User: The target is a toxin of the RelE/StbE family from Enterobacterales, and the binder is a nanobody, with residues counted straight along each chain.
Target sequence: MRIEWSREAQEELWSIIDYIDERNPQAARRLHREIEAVVLSLPLNPLMHRLGRVDNTREIVVHPNYLIVYRIIGHIEVLSVIHAKREYP
Starting nanobody: EVQLVESGGGLVQAGESLRLSCAASGSLSNVLYVGWYRQPPGKQREGVAAIFGGTLPIYAESVKGRFAISKANAKNTVYLQMNSLRPEDTAVYYCKVADDDGIYWGQGTQVTVSS

This is the structural model for those sequences.
């Protein structure tokens, strides 16, 4: 099962990583690694994570402060990378 | 440690093209990401384009459709093809690479676009 990143999710990742990198480059690298590892693990158990706040989505906590929102549409599509305390949708 | 050297900047007319190169002293095969940033005169540095892992390239809205980032692992080089240049693209352009050991910046290359 392959993984696609939406353009929005890639832009959100870039914004988050650049923001943290300006303040703590080591933390930015660690967060980036954690996000990649979680996303790469999704095909192993795509239905094991909780349902998202939007229909036909699921969410997984990567770090206490960050969520990944994804859906399954014949493959995995990463829809968003957001701060856990931020309101969504 | 990775050292990065940008080249290919210069003075061009609006509508023309430039290709920037960023030569790395080490392998780019397993980096977290590569990117191009620019600092316009009197402004803060801003992102231009990036490649994260095995994803498609992403771009700042202001350069979509005009610029293309690529990475040639066999040459340890990152490129930025800049087409349809505009005066607002005038900036010092910096290459950035992040790997497990650090984040590395080049010293920058000046791009000046006259009308």
């Amino acid at each position: 099962m392959r993984i696609e990143w939406s353009r929005e999710a890639q832009e959100e990742l870039w914004s988050i990583i650049d923001y943290i990198d300006e303040r703590n480059p080591q933390a930015a690298r660690r967060l980036h690694r954690e996000i990649e590892a979680v996303v790469l693990s999704l095909p192993l158990n795509p239905l094991m994570h909780r349902l998202g706040r939007v229909d036909n989505t699921r969410e997984i906590v990567v770090h206490p402060n960050y969520l990944i929102v994804y859906r399954i549409i014949g493959h995995i599509e990463v829809l968003s990378v957001i701060h856990a305390k931020r309101e969504y949708p | 440690e990775v050292q990065l050297v940008e080249s290919g900047g210069g003075l061009v007319q609006a509508g023309e093209s430039l290709r920037l190169s960023c030569a790395a002293s080490g392998s780019l095969s397993n980096v977290l990401y590569v990117g191009w940033y620019r600092q316009p005169p009197g402004k803060q540095r801003e992102g231009v384009a990036a490649i994260f892992g095995g994803t498609l390239p992403i771009y700042a809205e202001s350069v979509k459709g005009r610029f293309a980032i690529s990475k040639a692992n066999a040459k340890n080089t990152v490129y930025l093809q800049m087409n349809s240049l505009r005066p607002e693209d005038t900036a010092v352009y910096y290459c950035k690479v992040a790997d497990d050991d650090g984040i590395y910046w080049g010293q920058g290359t000046q791009v000046t676009v006259s009308s």
All structures and binding outcomes discussed here are computed, not measured. The first variant is p.Asp99Asn, in CDR3. It removes a negative charge and keeps nearly the same size. What happens?

Advisor: The swap is computed to be neutral, level with the starting design, which stays the running best. The binder's Asp99 only grazes the target's Arg29, and Asn99 does the same. With so little contact at stake, losing the charge probably matters little here, even beside an arginine.

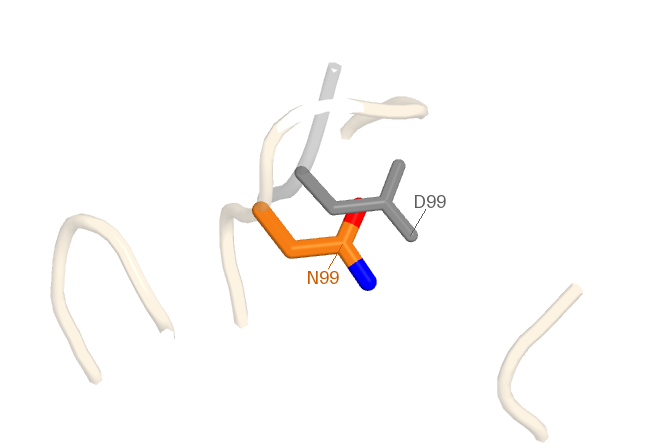
Close-up of p.Asp99Asn, with the old side chain in gray and the new one in orange; no target residue (these would be blue) is close enough to be drawn. Dashes in these pictures mark polar contacts in a single prediction; the text follows the consensus of the predictions, so the two can differ.

User: Next, a double variant: p.Phe52Glu in CDR2 with p.Asp101Glu in CDR3. One exchanges an aromatic ring for a charge; the other lengthens an acid. How does the pair do?

Advisor: It is predicted to bind worse, so the starting design is kept. Before the swaps, Phe52 lies against the target's Leu13, Trp14 and His32, while Asp101 has only a marginal contact with Arg29. The model gives no trustworthy placement for the double variant, so its new contacts can't be read. A charge probably suits the greasy, aromatic surroundings of position 52 poorly, but the two swaps came together and their effects can't be separated.

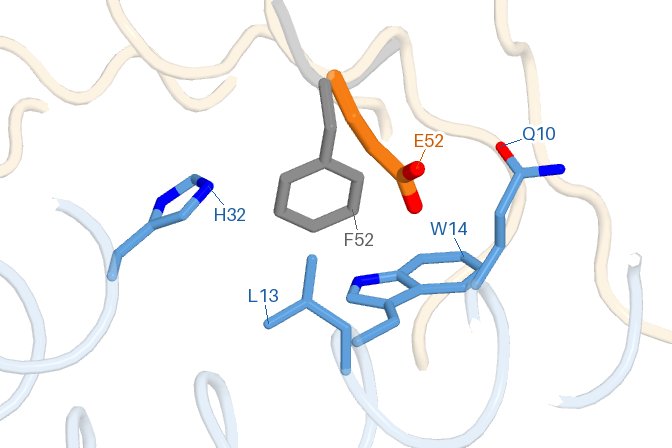
Close-up of p.Phe52Glu, the variant laid onto the earlier design's pose, near the target's Gln10, Leu13, Trp14 and His32.

User: What about p.Phe52Thr alone? Threonine is small and uncharged.

Advisor: This variant is inferior by the score, and Phe52 stays. The phenylalanine has three target neighbors to cover: Leu13, Trp14 and His32. Threonine offers much less surface for that and no ring, which is a likely reason for the drop. The predicted pose is again too uncertain to show what Thr52 touches.

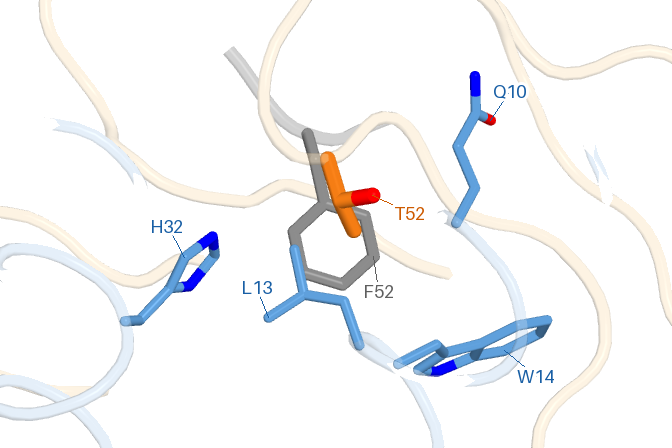
Close-up of p.Phe52Thr, with the target's Gln10, Leu13, Trp14 and His32.

User: Then p.Phe52Trp keeps an aromatic side chain at that position and makes it larger. Does that work?

Advisor: By the predictions, no: the swap is computed to be unfavorable, and the running best is unchanged. Tryptophan could in principle stack against the same Leu13, Trp14 and His32, so aromaticity alone doesn't seem to be enough. Its extra bulk may not fit where phenylalanine does, though without a dependable pose that remains a guess.

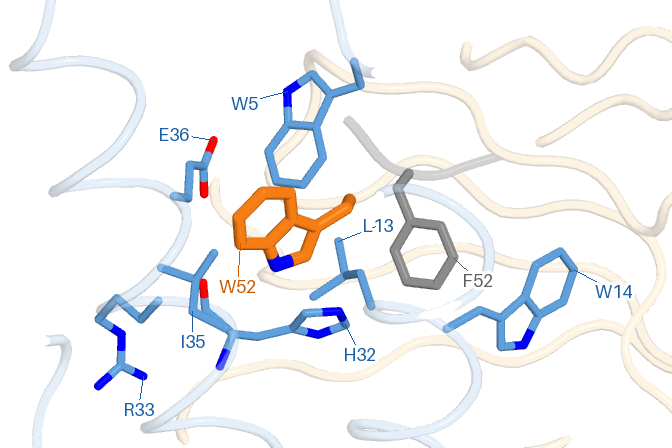
Close-up of p.Phe52Trp, with the target's Trp5, Leu13, Trp14, His32, Arg33, Ile35 and Glu36.

User: Another pair: p.Val34Ala in CDR1 and p.Ile58Val in CDR2. Both trim a hydrophobic side chain slightly. What is the result?

Advisor: Together they are predicted to bind worse, so neither is carried forward. Val34 has no steady contact with the target, whereas Ile58 rests on the target's Gln10 and Trp14. Trimming Ile58 could thin out that contact, but this variant can't say which swap is responsible, and its pose is not reliable.

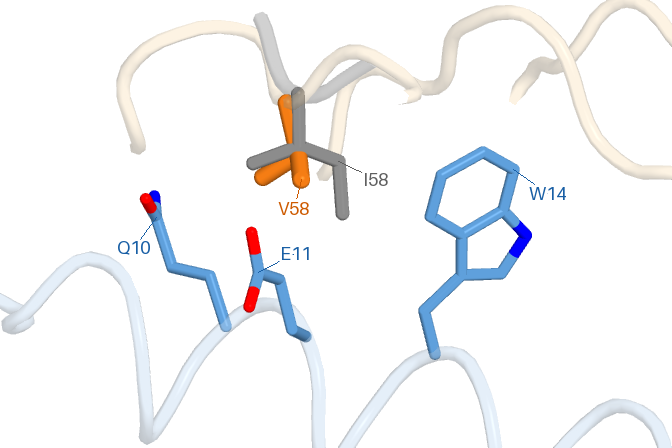
Close-up of p.Ile58Val from the double variant, with the target's Gln10, Glu11 and Trp14.

User: Now p.Thr55Tyr, also in CDR2, replacing a small polar residue with a large aromatic one. Better or worse?

Advisor: Neither; it comes out about equal, and the starting design remains the running best. Thr55 packs against the target's Trp5 and hydrogen-bonds to Gln10. Tyr55 lacks that hydrogen bond and makes only light contact with Trp5 and Glu36. The larger ring evidently doesn't turn its size into more contact, which may be why nothing is gained.

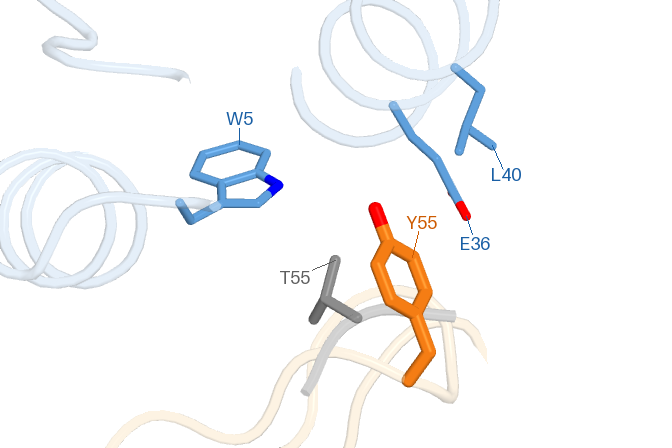
Close-up of p.Thr55Tyr, the old binder laid onto the new pose, with the target's Trp5, Glu36 and Leu40.

User: Back to position 52 with p.Phe52Ser, which leaves a very small polar side chain. How does it fare?

Advisor: It is inferior by the score, and the phenylalanine is retained. Serine is too small to replace the ring's packing on the target's Leu13, Trp14 and His32, the probable cause here. No clear pose emerges for this variant either.

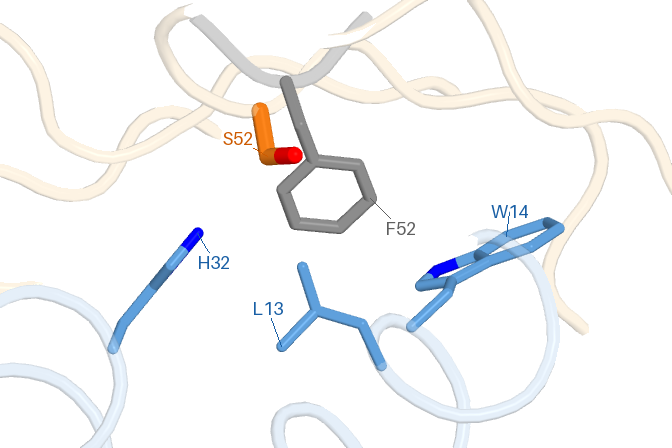
Close-up of p.Phe52Ser, with the target's Leu13, Trp14 and His32.

User: Next is p.Pro57Glu, in CDR2. It exchanges a rigid, uncharged residue for a flexible acid. What does it do?

Advisor: It is predicted to bind better, and the variant with Glu57 becomes the running best. Pro57 has no steady contact with the target, and Glu57 reaches only the edge of Gln10. So slight a contact doesn't really explain the gain, and the cause stays open.

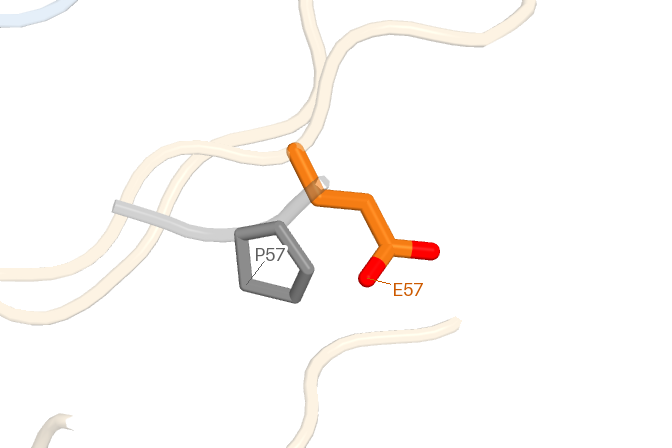
Close-up of p.Pro57Glu; no target residue is close enough to be drawn.

User: With Glu57 in place, p.Ile58Val is tried without the Val34 change. What does it show?

Advisor: The swap alone is computed to be unfavorable, so Ile58 stays. Val58 still packs on the target's Gln10 and Trp14, and the backbone of the binder's Asp100 even gains a hydrogen bond to Arg29. Valine is one carbon smaller, so it may fill the space less well, a loss that a list of neighbors wouldn't reveal.

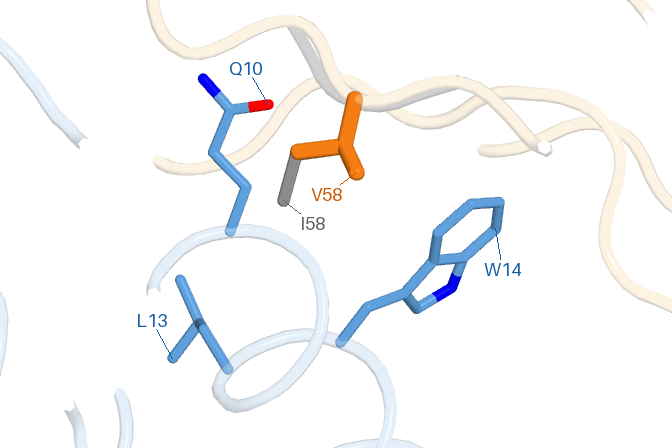
Close-up of p.Ile58Val, with the target's Gln10, Leu13 and Trp14.

User: And p.Leu56Val, two positions earlier in CDR2? That is another small trim of a hydrophobic side chain.

Advisor: This one is predicted to bind far worse, and the running best keeps Leu56. The leucine packs on the target's Trp5 and Gln10. Valine is shorter and probably can't cover Trp5 as well, but the model has no settled pose to confirm it.

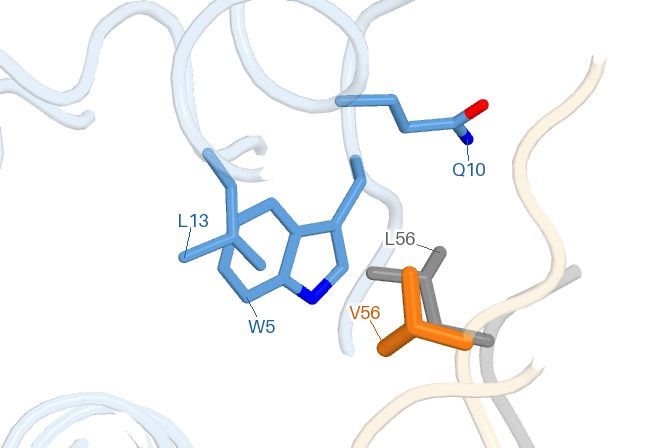
Close-up of p.Leu56Val, with the target's Trp5, Gln10 and Leu13.

User: Now a pair: p.Tyr33Phe in CDR1, which removes a hydroxyl, and p.Thr55Asp in CDR2, which adds a negative charge. Where does that lead?

Advisor: The pair is far superior by the score and becomes the running best. The contacts make this surprising. Tyr33 packs on the target's Ile17 and His32 and hydrogen-bonds to Asp21, while Phe33 only brushes Trp14 and His32. Position 55 has no steady contact before or after. The visible contacts therefore don't account for the gain, and credit can't be divided between the two swaps.

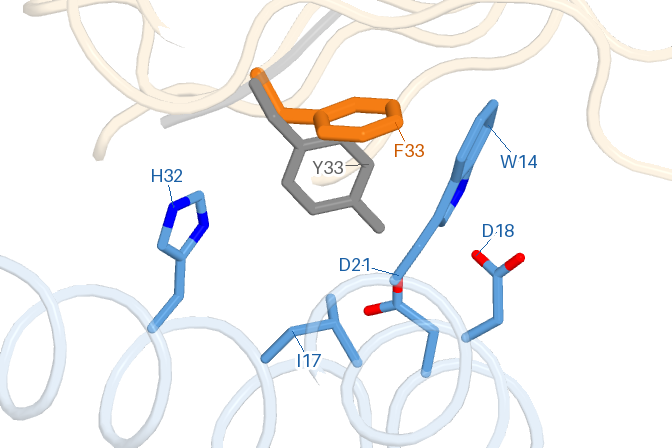
Close-up of p.Tyr33Phe, with the target's Trp14, Ile17, Asp18, Asp21 and His32.

User: The following variant puts the tyrosine back, p.Phe33Tyr, and adds p.Leu32Ile beside it in CDR1. What comes of that?

Advisor: It is computed to be far less favorable, so Leu32 and Phe33 both remain. Tyr33 recovers a hydrogen bond to the target's Asp21, and Ile32 packs on Arg29 and His32, where Leu32 packs on Arg29 and Arg33. The whole pose also shifts. One recovered hydrogen bond evidently doesn't make up for the rest, but which swap does the harm is unresolved.

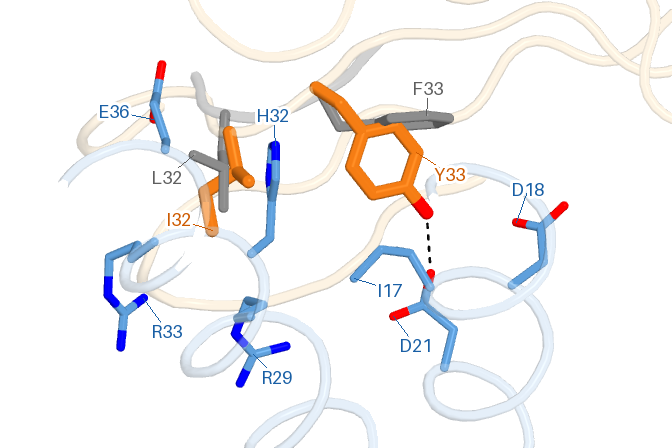
Close-up of p.Leu32Ile and p.Phe33Tyr, with the target's Ile17, Asp18, Asp21, Arg29, His32, Arg33 and Glu36.

User: Then p.Leu32Val is tested by itself. Does position 32 accept a smaller hydrophobic residue?

Advisor: Not according to the prediction: the variant is expected to bind far worse, and the running best holds. Leu32 lies along the target's Arg29 and Arg33, whose long side chains offer carbon surface as well as charge. Valine has less reach to cover them, a plausible reason, though its own pose is unclear.

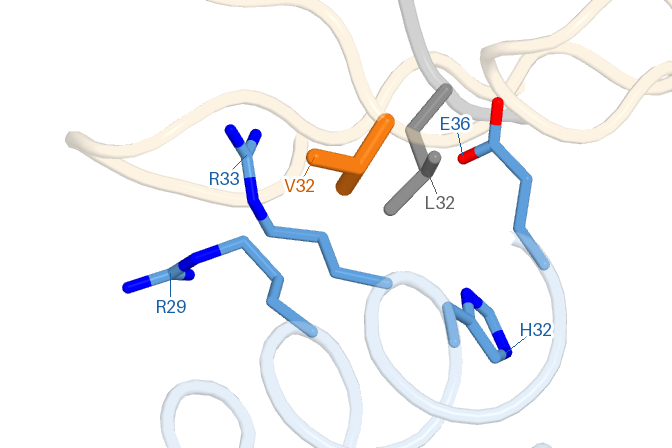
Close-up of p.Leu32Val, with the target's Arg29, His32, Arg33 and Glu36.

User: Next comes p.Gly53Leu in CDR2, giving a hydrophobic side chain to a position that had none. What changes?

Advisor: It is superior by the score, and the Leu53 variant is the new running best. Gly53 only skims the target's His32 and Glu36. Leu53 packs on Trp5, Leu13, His32, Ile35 and Glu36, and its backbone hydrogen-bonds to His32. Elsewhere, Phe33 now packs on His32, and Ile103 in CDR3 packs on Arg29. The likeliest reason is the new hydrophobic surface set against a largely hydrophobic patch.

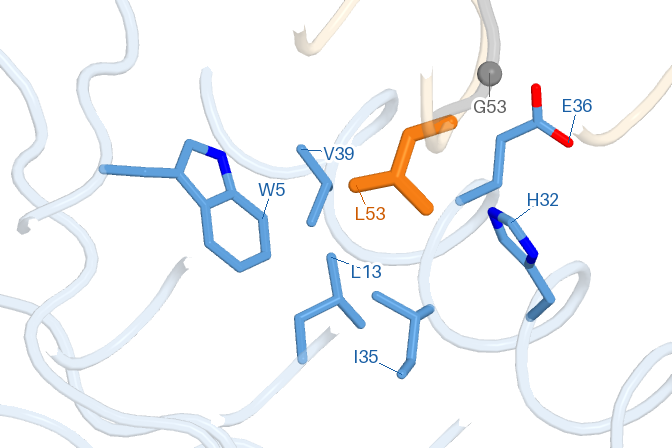
Close-up of p.Gly53Leu, with the target's Trp5, Leu13, His32, Ile35, Glu36 and Val39.

User: Beside that new leucine, p.Gly54Ala and p.Leu56Ile are made together. Both are modest changes. How do they do?

Advisor: They are predicted to bind far worse, and the running best is unchanged. Locally little moves: residue 54 still just touches the target's Glu36, and residue 56 still packs on Trp5. The losses are nearby, where Leu32 no longer packs on His32 and Leu53 no longer packs on Leu13. Small shape changes may have disturbed these neighbors, but the two swaps can't be told apart.

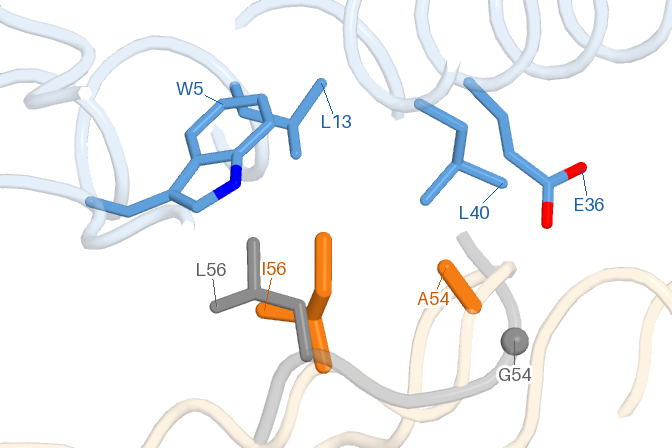
Close-up of p.Leu56Ile and p.Gly54Ala, with the target's Trp5, Leu13, Glu36 and Leu40.

User: What about p.Ile58Arg, which puts a long, positively charged side chain in CDR2?

Advisor: It is far inferior by the score, so Ile58 stays. The isoleucine packs on the target's Gln10 and Trp14. Arginine brings a charge that gains little from an aromatic and an uncharged neighbor, which probably costs more than its length returns. Its modelled position is not dependable.

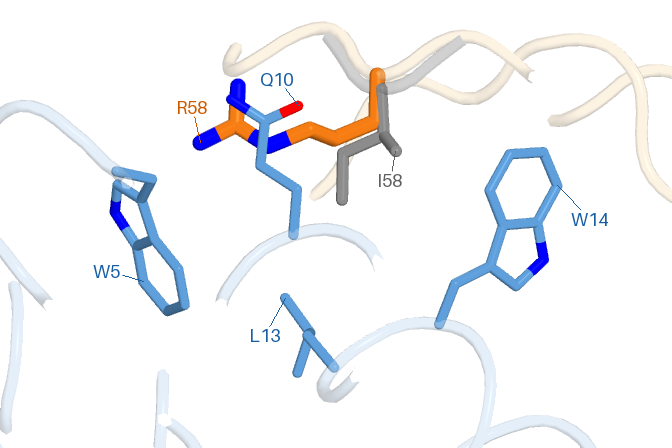
Close-up of p.Ile58Arg, the variant laid onto the earlier design's pose, with the target's Trp5, Gln10, Leu13 and Trp14.

User: Which design stands at the end, and how does it compare with the start?

Advisor: The Leu53 variant is the overall best. It carries p.Tyr33Phe, p.Gly53Leu, p.Thr55Asp and p.Pro57Glu, and is predicted to bind far better than the starting design, through an interface modelled with confidence.
Final design: EVQLVESGGGLVQAGESLRLSCAASGSLSNVLFVGWYRQPPGKQREGVAAIFLGDLEIYAESVKGRFAISKANAKNTVYLQMNSLRPEDTAVYYCKVADDDGIYWGQGTQVTVSS

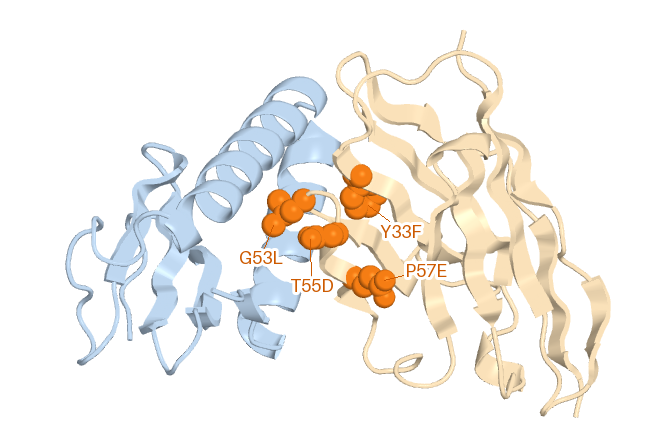
The whole final complex, with the target in pale blue, the binder in pale orange and the side chains that differ from the start as orange spheres.

User: So what does this target want from a binder?

Advisor: The predictions favor a hydrophobic CDR2 set against the target's Trp5, Leu13, Trp14 and His32. Position 52 wants phenylalanine: threonine, serine and the larger tryptophan all fare worse, as does glutamate, though that came with a second swap. Position 53 gains from leucine over glycine. Position 56 favors leucine, since valine is far worse; isoleucine was tried only alongside p.Gly54Ala. Position 58 wants isoleucine, neither trimmed to valine nor charged as arginine.

In CDR1, leucine at 32 suits the surface of Arg29, His32 and Arg33, and valine there is far worse. Phenylalanine at 33 belongs to the best design, but its own share is unproven, as is that of Asp55. Glu57 is predicted to help by itself, for reasons the contacts don't show.

Around this core, the final model pairs charges: the binder's Lys96 with the target's Asp18 and Asp21, Asp100 with Arg33, and Glu61 with Arg7. Tyr37 adds hydrogen bonds to Trp14 and Asp18. None of these four was varied, so keeping them is sensible rather than demonstrated. What to avoid is clearer: trimming the hydrophobic contacts, placing a charge among them, or assuming that a close relative of a well-fitted side chain will do.